# Interface substitutions in a minibinder against a BadM/Rrf2 family regulator

The starting design was a 66-residue minibinder that set two helices against a largely helical surface of its target, a BadM/Rrf2 family transcriptional regulator from the Terrabacteria group.

Target sequence: MKFSISIEHALHCLMYMVDVEENKSIGIRDLAEFQGISASYLSKTFTRLAKAHIVLSSPGVKGGYRLARTPEAISFWDIVEAIEGKDPFFRCQEVRFGSPVLKELGALDANDKSPCLISGVMHQGEAEMKRYLSKKTLRWLHDEVFEHAFTDKQRQLTVEWFARHSW

Starting design: MTEEEKQRRTNKLEERAERLLKAAKSGKLGPEEEREAWKEAGKALQAMMILFQQVYQERKEREEQQ

A model of the two together, with the target as the first chain:
Amino acid sequence: MKFSISIEHALHCLMYMVDVEENKSIGIRDLAEFQGISASYLSKTFTRLAKAHIVLSSPGVKGGYRLARTPEAISFWDIVEAIEGKDPFFRCQEVRFGSPVLKELGALDANDKSPCLISGVMHQGEAEMKRYLSKKTLRWLHDEVFEHAFTDKQRQLTVEWFARHSW
Amino acid sequence: MTEEEKQRRTNKLEERAERLLKAAKSGKLGPEEEREAWKEAGKALQAMMILFQQVYQERKEREEQQ
């Protein structure tokens, strides 16, 4: 299992969009230029975010995006899900039911729905990751960076840049 | 790169971004030069963000180990 780099790009862009005025949008080309990444690649990422209702596209010639939810209502897991999909990373194959020895011994009970130890460990690991990432919101990320890591001056310069490039 | 060096480079990028934003807002540049100044300010701000987040994370990890 490997998370797409698109998740990191999305989180960086969305973090900056928290300070963009609620009714204003910012264009993909400006976001991509600021991040130093391909505009066509970022556009694909934002299409997925829009499909998941994390951002709203603005119609028109310039094409832009704004947050569809408050920053408190957007988790890291929401972004992972939007980009990677909702299917589990681990699919249990029920390996025990393919065992000729267990079949011969009559040790397979069709009514026994217990997953094997391996499947159980994998599903629990996935659930713990989902739980952890669901607690990390876009608001938390924004505040961690701009209220704890950045000086007021650094924040103001950055906010000013995005204000100039939003409409 | 040491934390002190990253901080020094972050300070220089901040100063560069401030100069570029001031020039871009001055009304004294032609349209192409104004556009370029905004673009270069964005590059400086992005680089500043990367370096400063590295310093912040390194400092936080060091404090958690103590």
């Amino acid at each position: 299992m490997k998370f797409s780099i698109s998740i990191e790009h999305a989180l960086h862009c969305l973090m900056y969009m928290v300070d963009v005025e609620e009714n204003k949008s910012i264009g993909i080309r400006d976001l991509a230029e600021f991040q130093g990444i391909s505009a066509s690649y970022l556009s694909k990422t934002f299409t997925r975010l829009a499909k998941a209702h994390i951002v709203l596209s603005s119609p028109g010639v310039k094409g832009g995006y704004r947050l569809a939810r408050t920053p408190e209502a957007i988790s890291f897991w929401d972004i992972v899900e939007a980009i990677e999909g909702k299917d589990p990373f681990f699919r249990c194959q029920e390996v025990r039911f393919g065992s000729p020895v267990l079949k011969e011994l009559g040790a397979l009970d069709a009514n026994d729905k217990s997953p094997c130890l391996i499947s159980g460990v994998m599903h629990q690991g996935e659930a713990e990751m989902k739980r952890y990432l669901s607690k990390k919101t876009l608001r938390w990320l924004h505040d961690e960076v701009f209220e704890h890591a950045f000086t007021d001056k650094q924040r103001q310069l950055t906010v000013e840049w995005f204000a100039r490039h939003s409409w | 790169m040491t934390e002190e060096e990253k901080q020094r480079r972050t300070n220089k990028l901040e100063e560069r971004a401030e100069r570029l934003l001031k020039a871009a807002k001055s009304g004294k540049l032609g349209p192409e030069e104004e556009r370029e100044a905004w673009k270069e300010a964005g590059k400086a701000l992005q680089a500043m963000m990367i370096l400063f987040q590295q310093v912040y994370q390194e400092r936080k990890e060091r404090e958690e180990q103590q």

Binder helix 2 supplied most of the interface. Its W38, L45, M49 and F52 lay along an aromatic stretch that included target Y16, F34, F150 and W161, flanked by salt bridges from binder K39 to target E33 and from binder K60 to target E144. Helix 1 ran past target K153, Q154, L157 and E160.

All structures and outcomes described here were computed, not measured. Each mutant was compared with the parent sequence, meaning the best design at that point.

## G42E/Q46L

In the computational screen, G42E/Q46L was predicted to weaken binding greatly. In the parent sequence, G42 on helix 2 only grazed target F34 and W161, while Q46 hydrogen-bonded to target Y16 and Q35. The mutant could not be placed reliably on the target. A glutamate may have been hard to accommodate beside the aromatic rings, but the effects of the substitutions could not be separated.

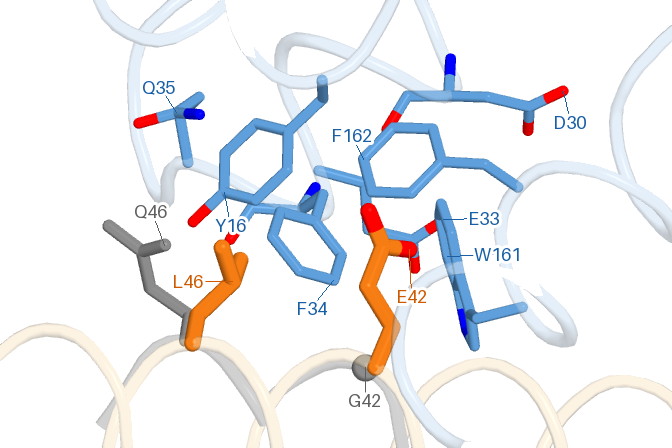
G42E/Q46L laid onto the earlier design's pose near target Y16, F34, Q35 and W161, with old side chains gray, new ones orange and target residues blue. The close-ups each come from a single predicted structure, whose polar contacts are dashed; the description keeps to bonds found in a majority of the models.

## Q46G/M49N

The computed verdict on Q46G/M49N was improved binding. Glycine gave up the hydrogen bonds of binder Q46. At position 49, methionine had rested against target Y16, V145, F146 and F150; asparagine stayed against F150 and hydrogen-bonded to target Y16 and T158. A short amide plausibly suited these hydroxyl groups, although neither substitution was tested alone. Both were carried forward.

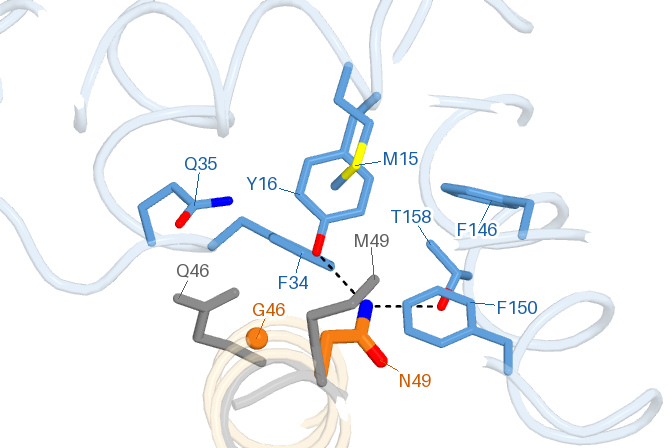
Q46G/M49N with target Y16, F34, Q35, F150 and T158.

## E14A/L45F

The E14A/L45F mutant was expected to lose affinity for the target. On helix 1, alanine dropped the contact that E14 had made with target K153, and binder E18 also ceased to pack there. On helix 2, phenylalanine retained leucine's partners, target F34, L157 and W161, and added a backbone hydrogen bond to target Q154. Either looser helix 1 packing or the bulkier ring could have been responsible.

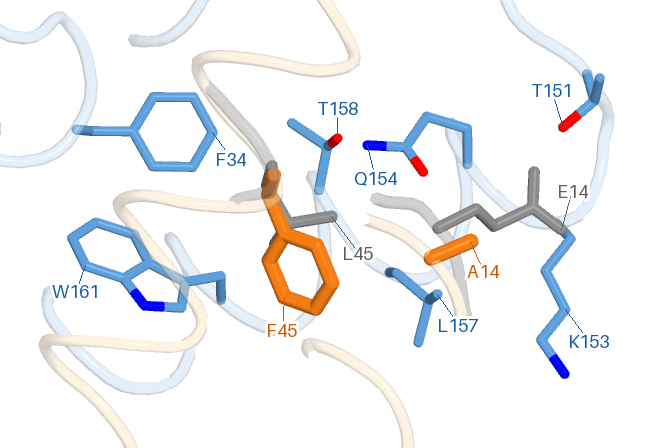
E14A/L45F with target F34, K153, Q154, L157 and W161.

## E14T

When E14T was assessed, the modelled binder performed like the parent sequence. Threonine touched target Q154 instead of K153. Elsewhere, gains such as binder E18 meeting target L157 came with losses such as the hydrogen bond from binder N49 to target T158. Glutamate thus seemed dispensable at position 14, but the substitution was not kept.

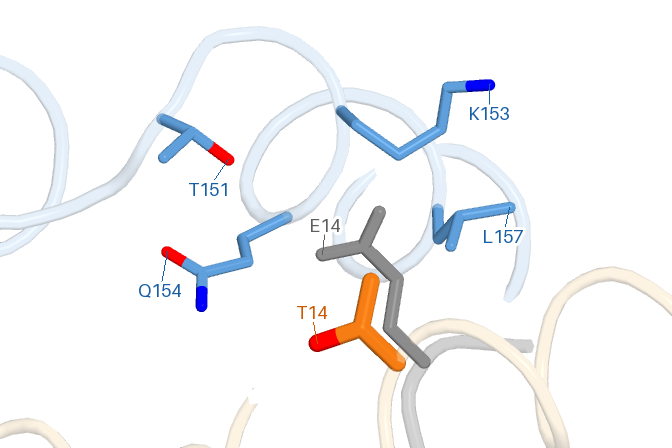
E14T with target T151, K153, Q154 and L157.

## K25E/G42S

The affinity of K25E/G42S was estimated to be far lower than that of the parent sequence. Reversing the charge at position 25 on helix 1 removed the salt bridge to target E160 and probably introduced repulsion. Serine at position 42 pressed on target W161, which glycine had only brushed. Lost charge pairing, crowding or both could account for the decline.

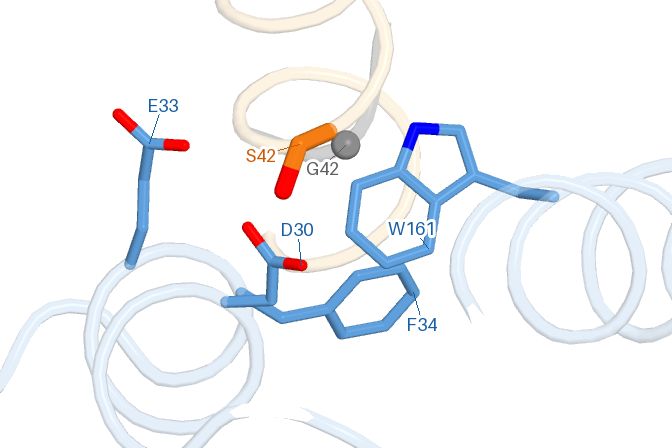
G42S with target D30, E33, F34 and W161.

## N49M/Y56N

The screen predicted that N49M/Y56N would weaken binding. Restoring methionine exchanged the hydrogen bonds to target Y16 and T158 for nonpolar packing. Further along helix 2, Y56 had hydrogen-bonded to target E144 and lain against H148 and A149, whereas the shorter asparagine reached only A149, bonding to its backbone. Each substitution removed polar interactions, so neither could be blamed alone.

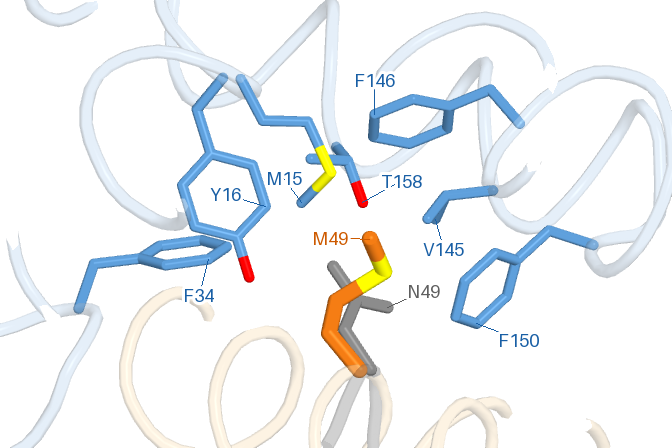
N49M with target Y16, F146, F150 and T158.

## Y56H

For Y56H, the predicted verdict was essentially unchanged binding. Histidine preserved tyrosine's hydrogen bond to target E144 and its packing against E144, H148 and A149, and added a hydrogen bond to the backbone of target H148. One polar aromatic ring apparently could stand in for another. The parent sequence retained tyrosine.

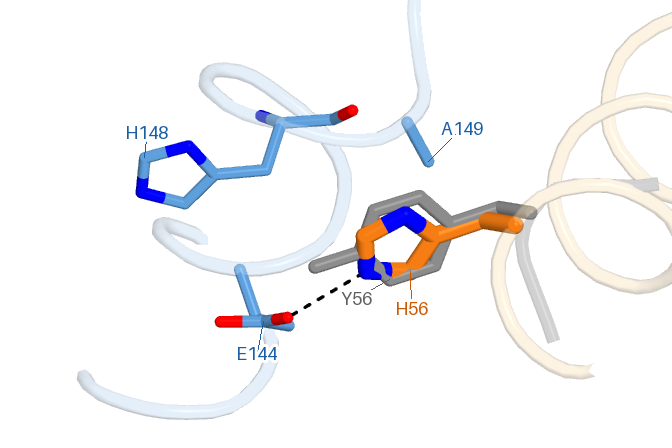
Y56H with target E144, H148 and A149.

## Q53M

The Q53M mutant was predicted to gain affinity. Glutamine at this helix 2 position had contacted only target V145, while methionine also reached target H12 and M15. Binder E18 additionally met target L157. A flexible, nonpolar side chain probably complemented the largely hydrophobic patch better than an amide, which is costly to withdraw from water. Q53M joined Q46G/M49N in the parent sequence.

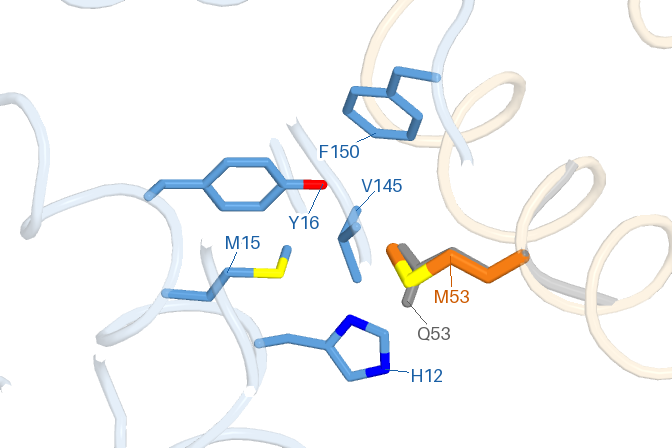
Q53M with target H12, M15 and V145.

## Y56Q

On computational assessment, Y56Q underperformed the parent sequence. Like asparagine before it, glutamine held on to target A149 and bonded to its backbone, but lost tyrosine's contacts with target E144 and H148. The salt bridge from binder K60 to target E144 also disappeared, although binder E14 formed one with target K153. Polarity without a ring seemed insufficient at position 56.

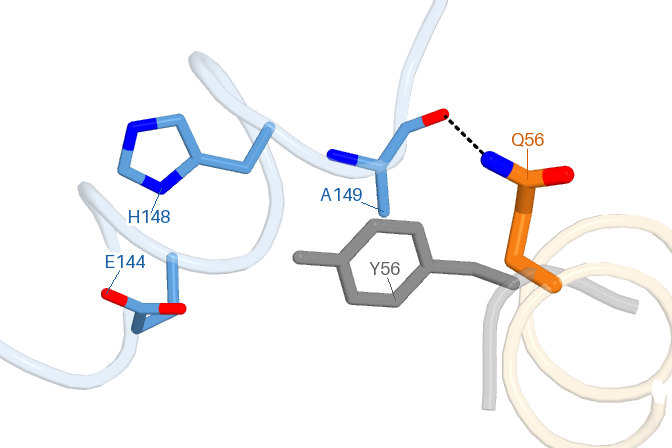
Y56Q with target E144, H148 and A149.

## A41W/M53F

The estimated affinity of A41W/M53F fell far below that of the parent sequence. Alanine on helix 2 had scarcely reached target W161; tryptophan lay against both E160 and W161. Phenylalanine added target F150 to methionine's partners. However, binder L21 and K25 lost their packing on target L157 and E160, and binder W38 lost its backbone hydrogen bond to target W161. Added bulk at either position may have displaced these existing contacts.

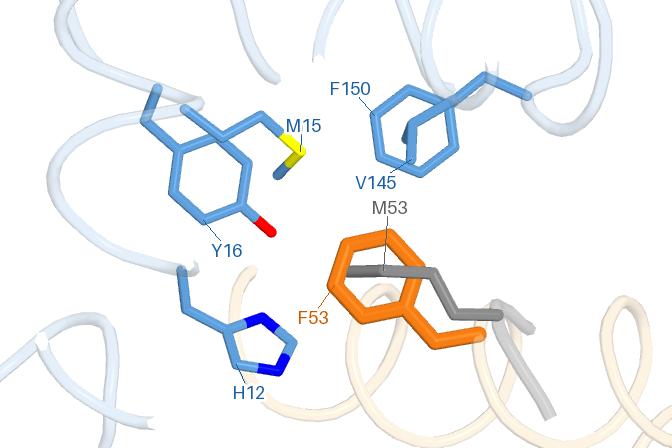
M53F with target H12, M15, V145 and F150.

## G42L

G42L was predicted in the screen to weaken binding severely. Where glycine had made almost no contact, leucine pushed against target D30, E33, F34 and W161, and binder K39 lost both its packing and its salt bridge with target E33. This single substitution suggested that glycine was valuable for its small size, which would let helix 2 sit close to the target.

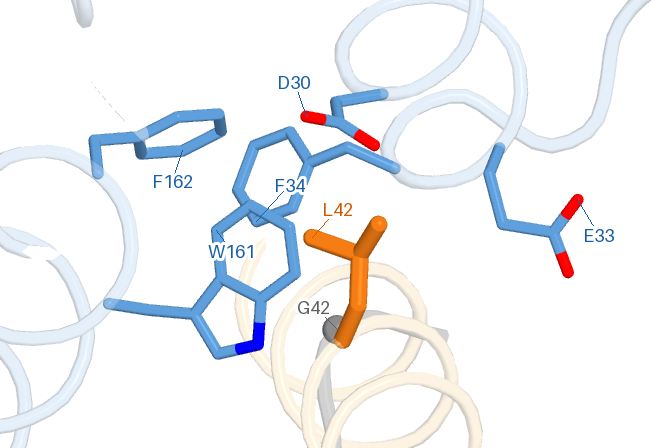
G42L with target D30, E33, F34 and W161.

## N49F

The modelled verdict on N49F was reduced binding. Phenylalanine spread across target H12, M15, Y16, V145 and F150, but could not reproduce asparagine's hydrogen bonds to target Y16 and T158. Binder M53 also lost contact with target H12, and binder F52 and Y56 each lost some packing. The ring appeared to sacrifice polar pairing while competing for surface that a neighbour already covered.

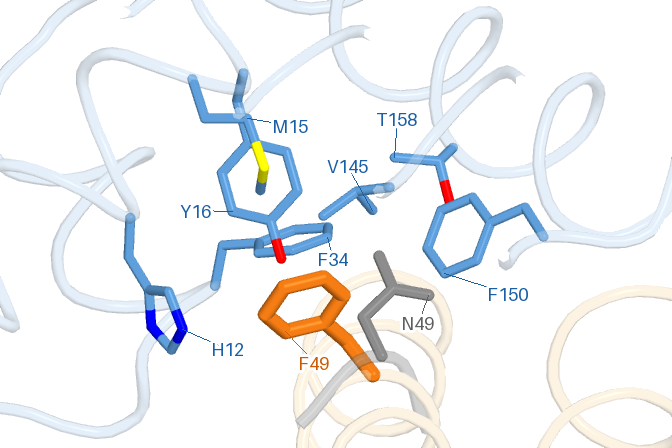
N49F with target H12, M15, Y16, F150 and T158.

## E14L

The E14L mutant was expected to keep roughly the affinity of the parent sequence. Leucine maintained the contact with target K153 and extended to Q154, with no changes elsewhere. Together with E14T, this suggested that binder position 14 tolerated varied chemistry and did not need a negative charge. The substitution was not adopted.

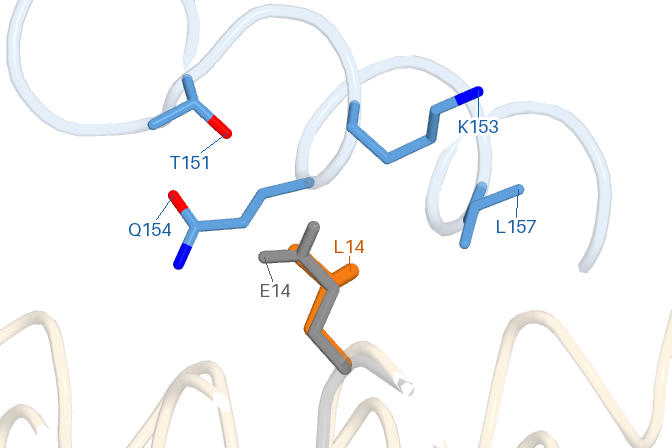
E14L with target T151, K153, Q154 and L157.

## L21N/G42S

When modelled, L21N/G42S performed far worse than the parent sequence. Asparagine on helix 1 still touched target L157, but offered an amide to a hydrocarbon side chain. Serine again met target W161, and the salt bridge from binder K39 to target E33 was lost. The result fitted a need for glycine at position 42, although L21N may also have contributed.

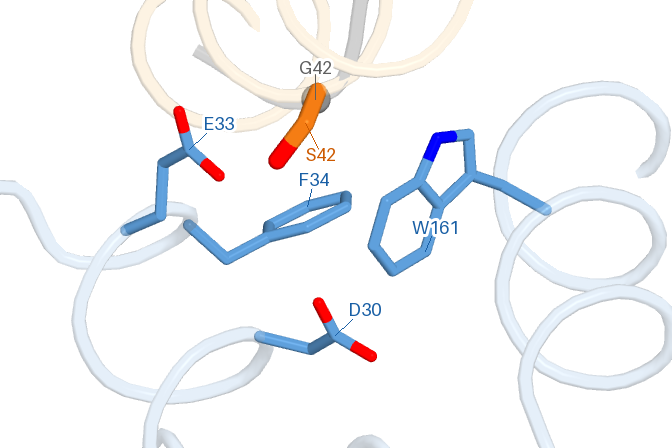
G42S with target D30, E33, F34 and W161.

## K39Y

The affinity of K39Y was estimated to be lower than that of the parent sequence. Tyrosine remained against target E33 but, being uncharged, could not replace lysine's salt bridge. Binder Y56 also lost its packing with target H148. Position 39 therefore seemed to contribute through its positive charge more than through simple contact.

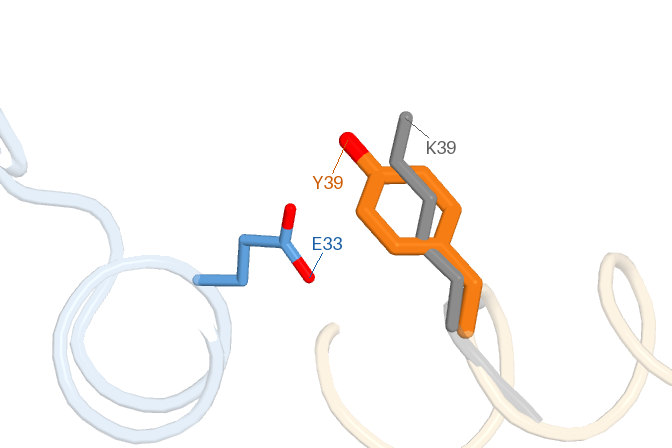
K39Y with target E33.

## F52Q

In the screen, F52Q was predicted to strengthen binding. Phenylalanine on helix 2 had rested on target A149, F150 and Q154, around a short loop. Glutamine kept the packing on F150 and Q154 while hydrogen-bonding to target Q154 and to the backbone of A149. Its amide probably satisfied polar groups that the ring could only cover. F52Q was carried into the parent sequence.

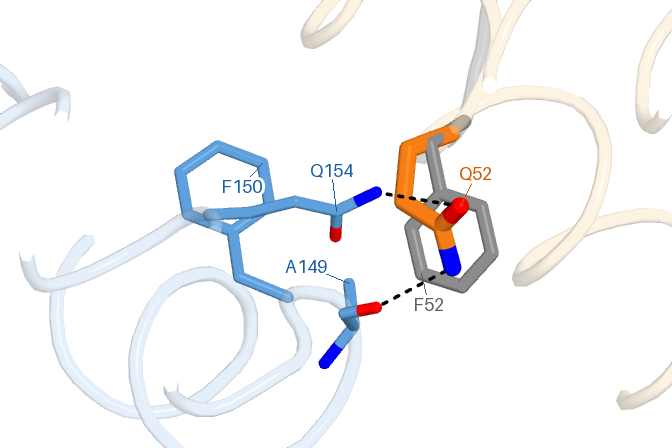
F52Q with target A149, F150 and Q154.

## Y56H in the presence of M53 and Q52

The computed verdict on Y56H in this background was again little change in binding. Histidine lay against target H148 and A149 and bonded to the H148 backbone, but this time lacked tyrosine's contacts with target E144. Ring packing may therefore have mattered more than the particular hydrogen-bond partner. Tyrosine was retained.

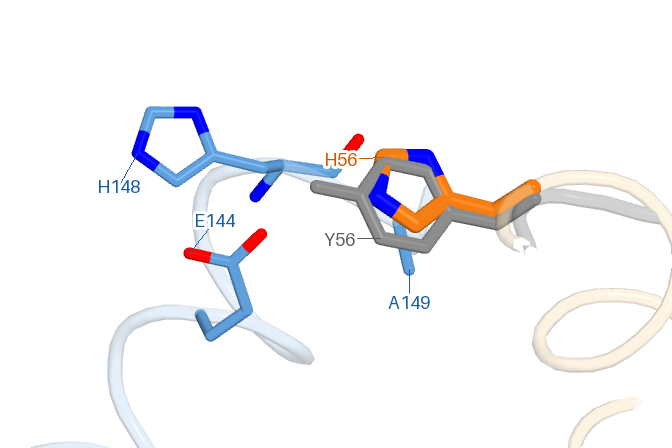
Y56H with target E144, H148 and A149.

## L21V

The L21V mutant was predicted to retain about the same affinity as the parent sequence. Valine preserved leucine's contact with target L157, so a smaller aliphatic side chain appeared adequate. Binder E14 gained a hydrogen bond to target Q154, and binder E34 a salt bridge to target R164, without evident benefit. The substitution was not kept.

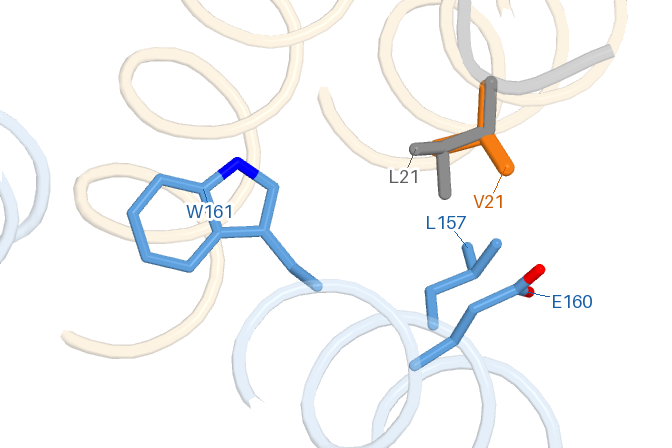
L21V with target L157, E160 and W161.

## The final design, Q46G/M49N/F52Q/Q53M

Best design overall: MTEEEKQRRTNKLEERAERLLKAAKSGKLGPEEEREAWKEAGKALGAMNILQMQVYQERKEREEQQ

This design was predicted to bind far better than the starting design, and its interface was modelled with confidence. All the retained substitutions lay on helix 2.

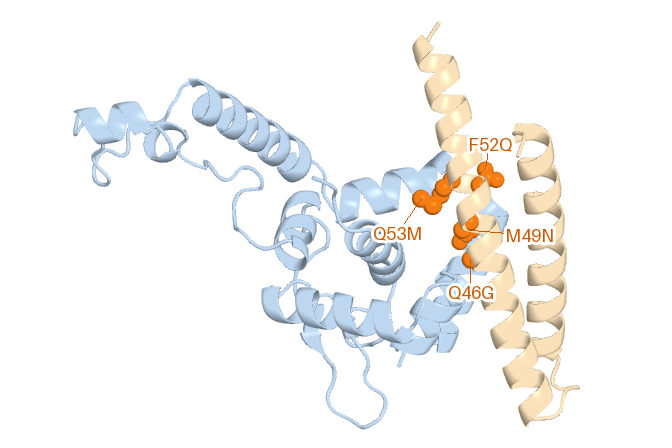
The final complex, with the target pale blue, the binder pale orange and the side chains changed by Q46G/M49N/F52Q/Q53M as orange spheres.

The predictions favored a closely seated helix 2 with a mixed polar and nonpolar face. Binder W38 and L45 covered target W161 and its surroundings, although neither was tested alone, and flexible, nonpolar M53 suited target H12 and V145. Amides were favored between them, with binder N49 facing target Y16 and T158, and binder Q52 facing target Q154 and the A149 backbone. Binder G46 arrived together with N49, so its own contribution remained unknown.

Around this centre, the predictions favored glycine at binder position 42, a positive charge at 39 opposite target E33, and tyrosine or histidine at 56 against target H148 and A149. Binder K25, K43 and K60 formed further salt bridges with target E160, E33 and E144, respectively. On helix 1, position 21 accepted leucine or valine, and position 14 accepted glutamate, threonine or leucine.

The predictions argued against an aromatic ring at binder position 49, an amide at 56 and, most strongly, a side chain at 42, since every mutant carrying one fared far worse. Extra bulk at 41, 45 or 53, charge reversal at 25 and a polar residue at 21 were suspect, but appeared only in double mutants. Larger side chains often touched more of this target yet lowered predicted affinity, apparently because they disturbed interactions already in place.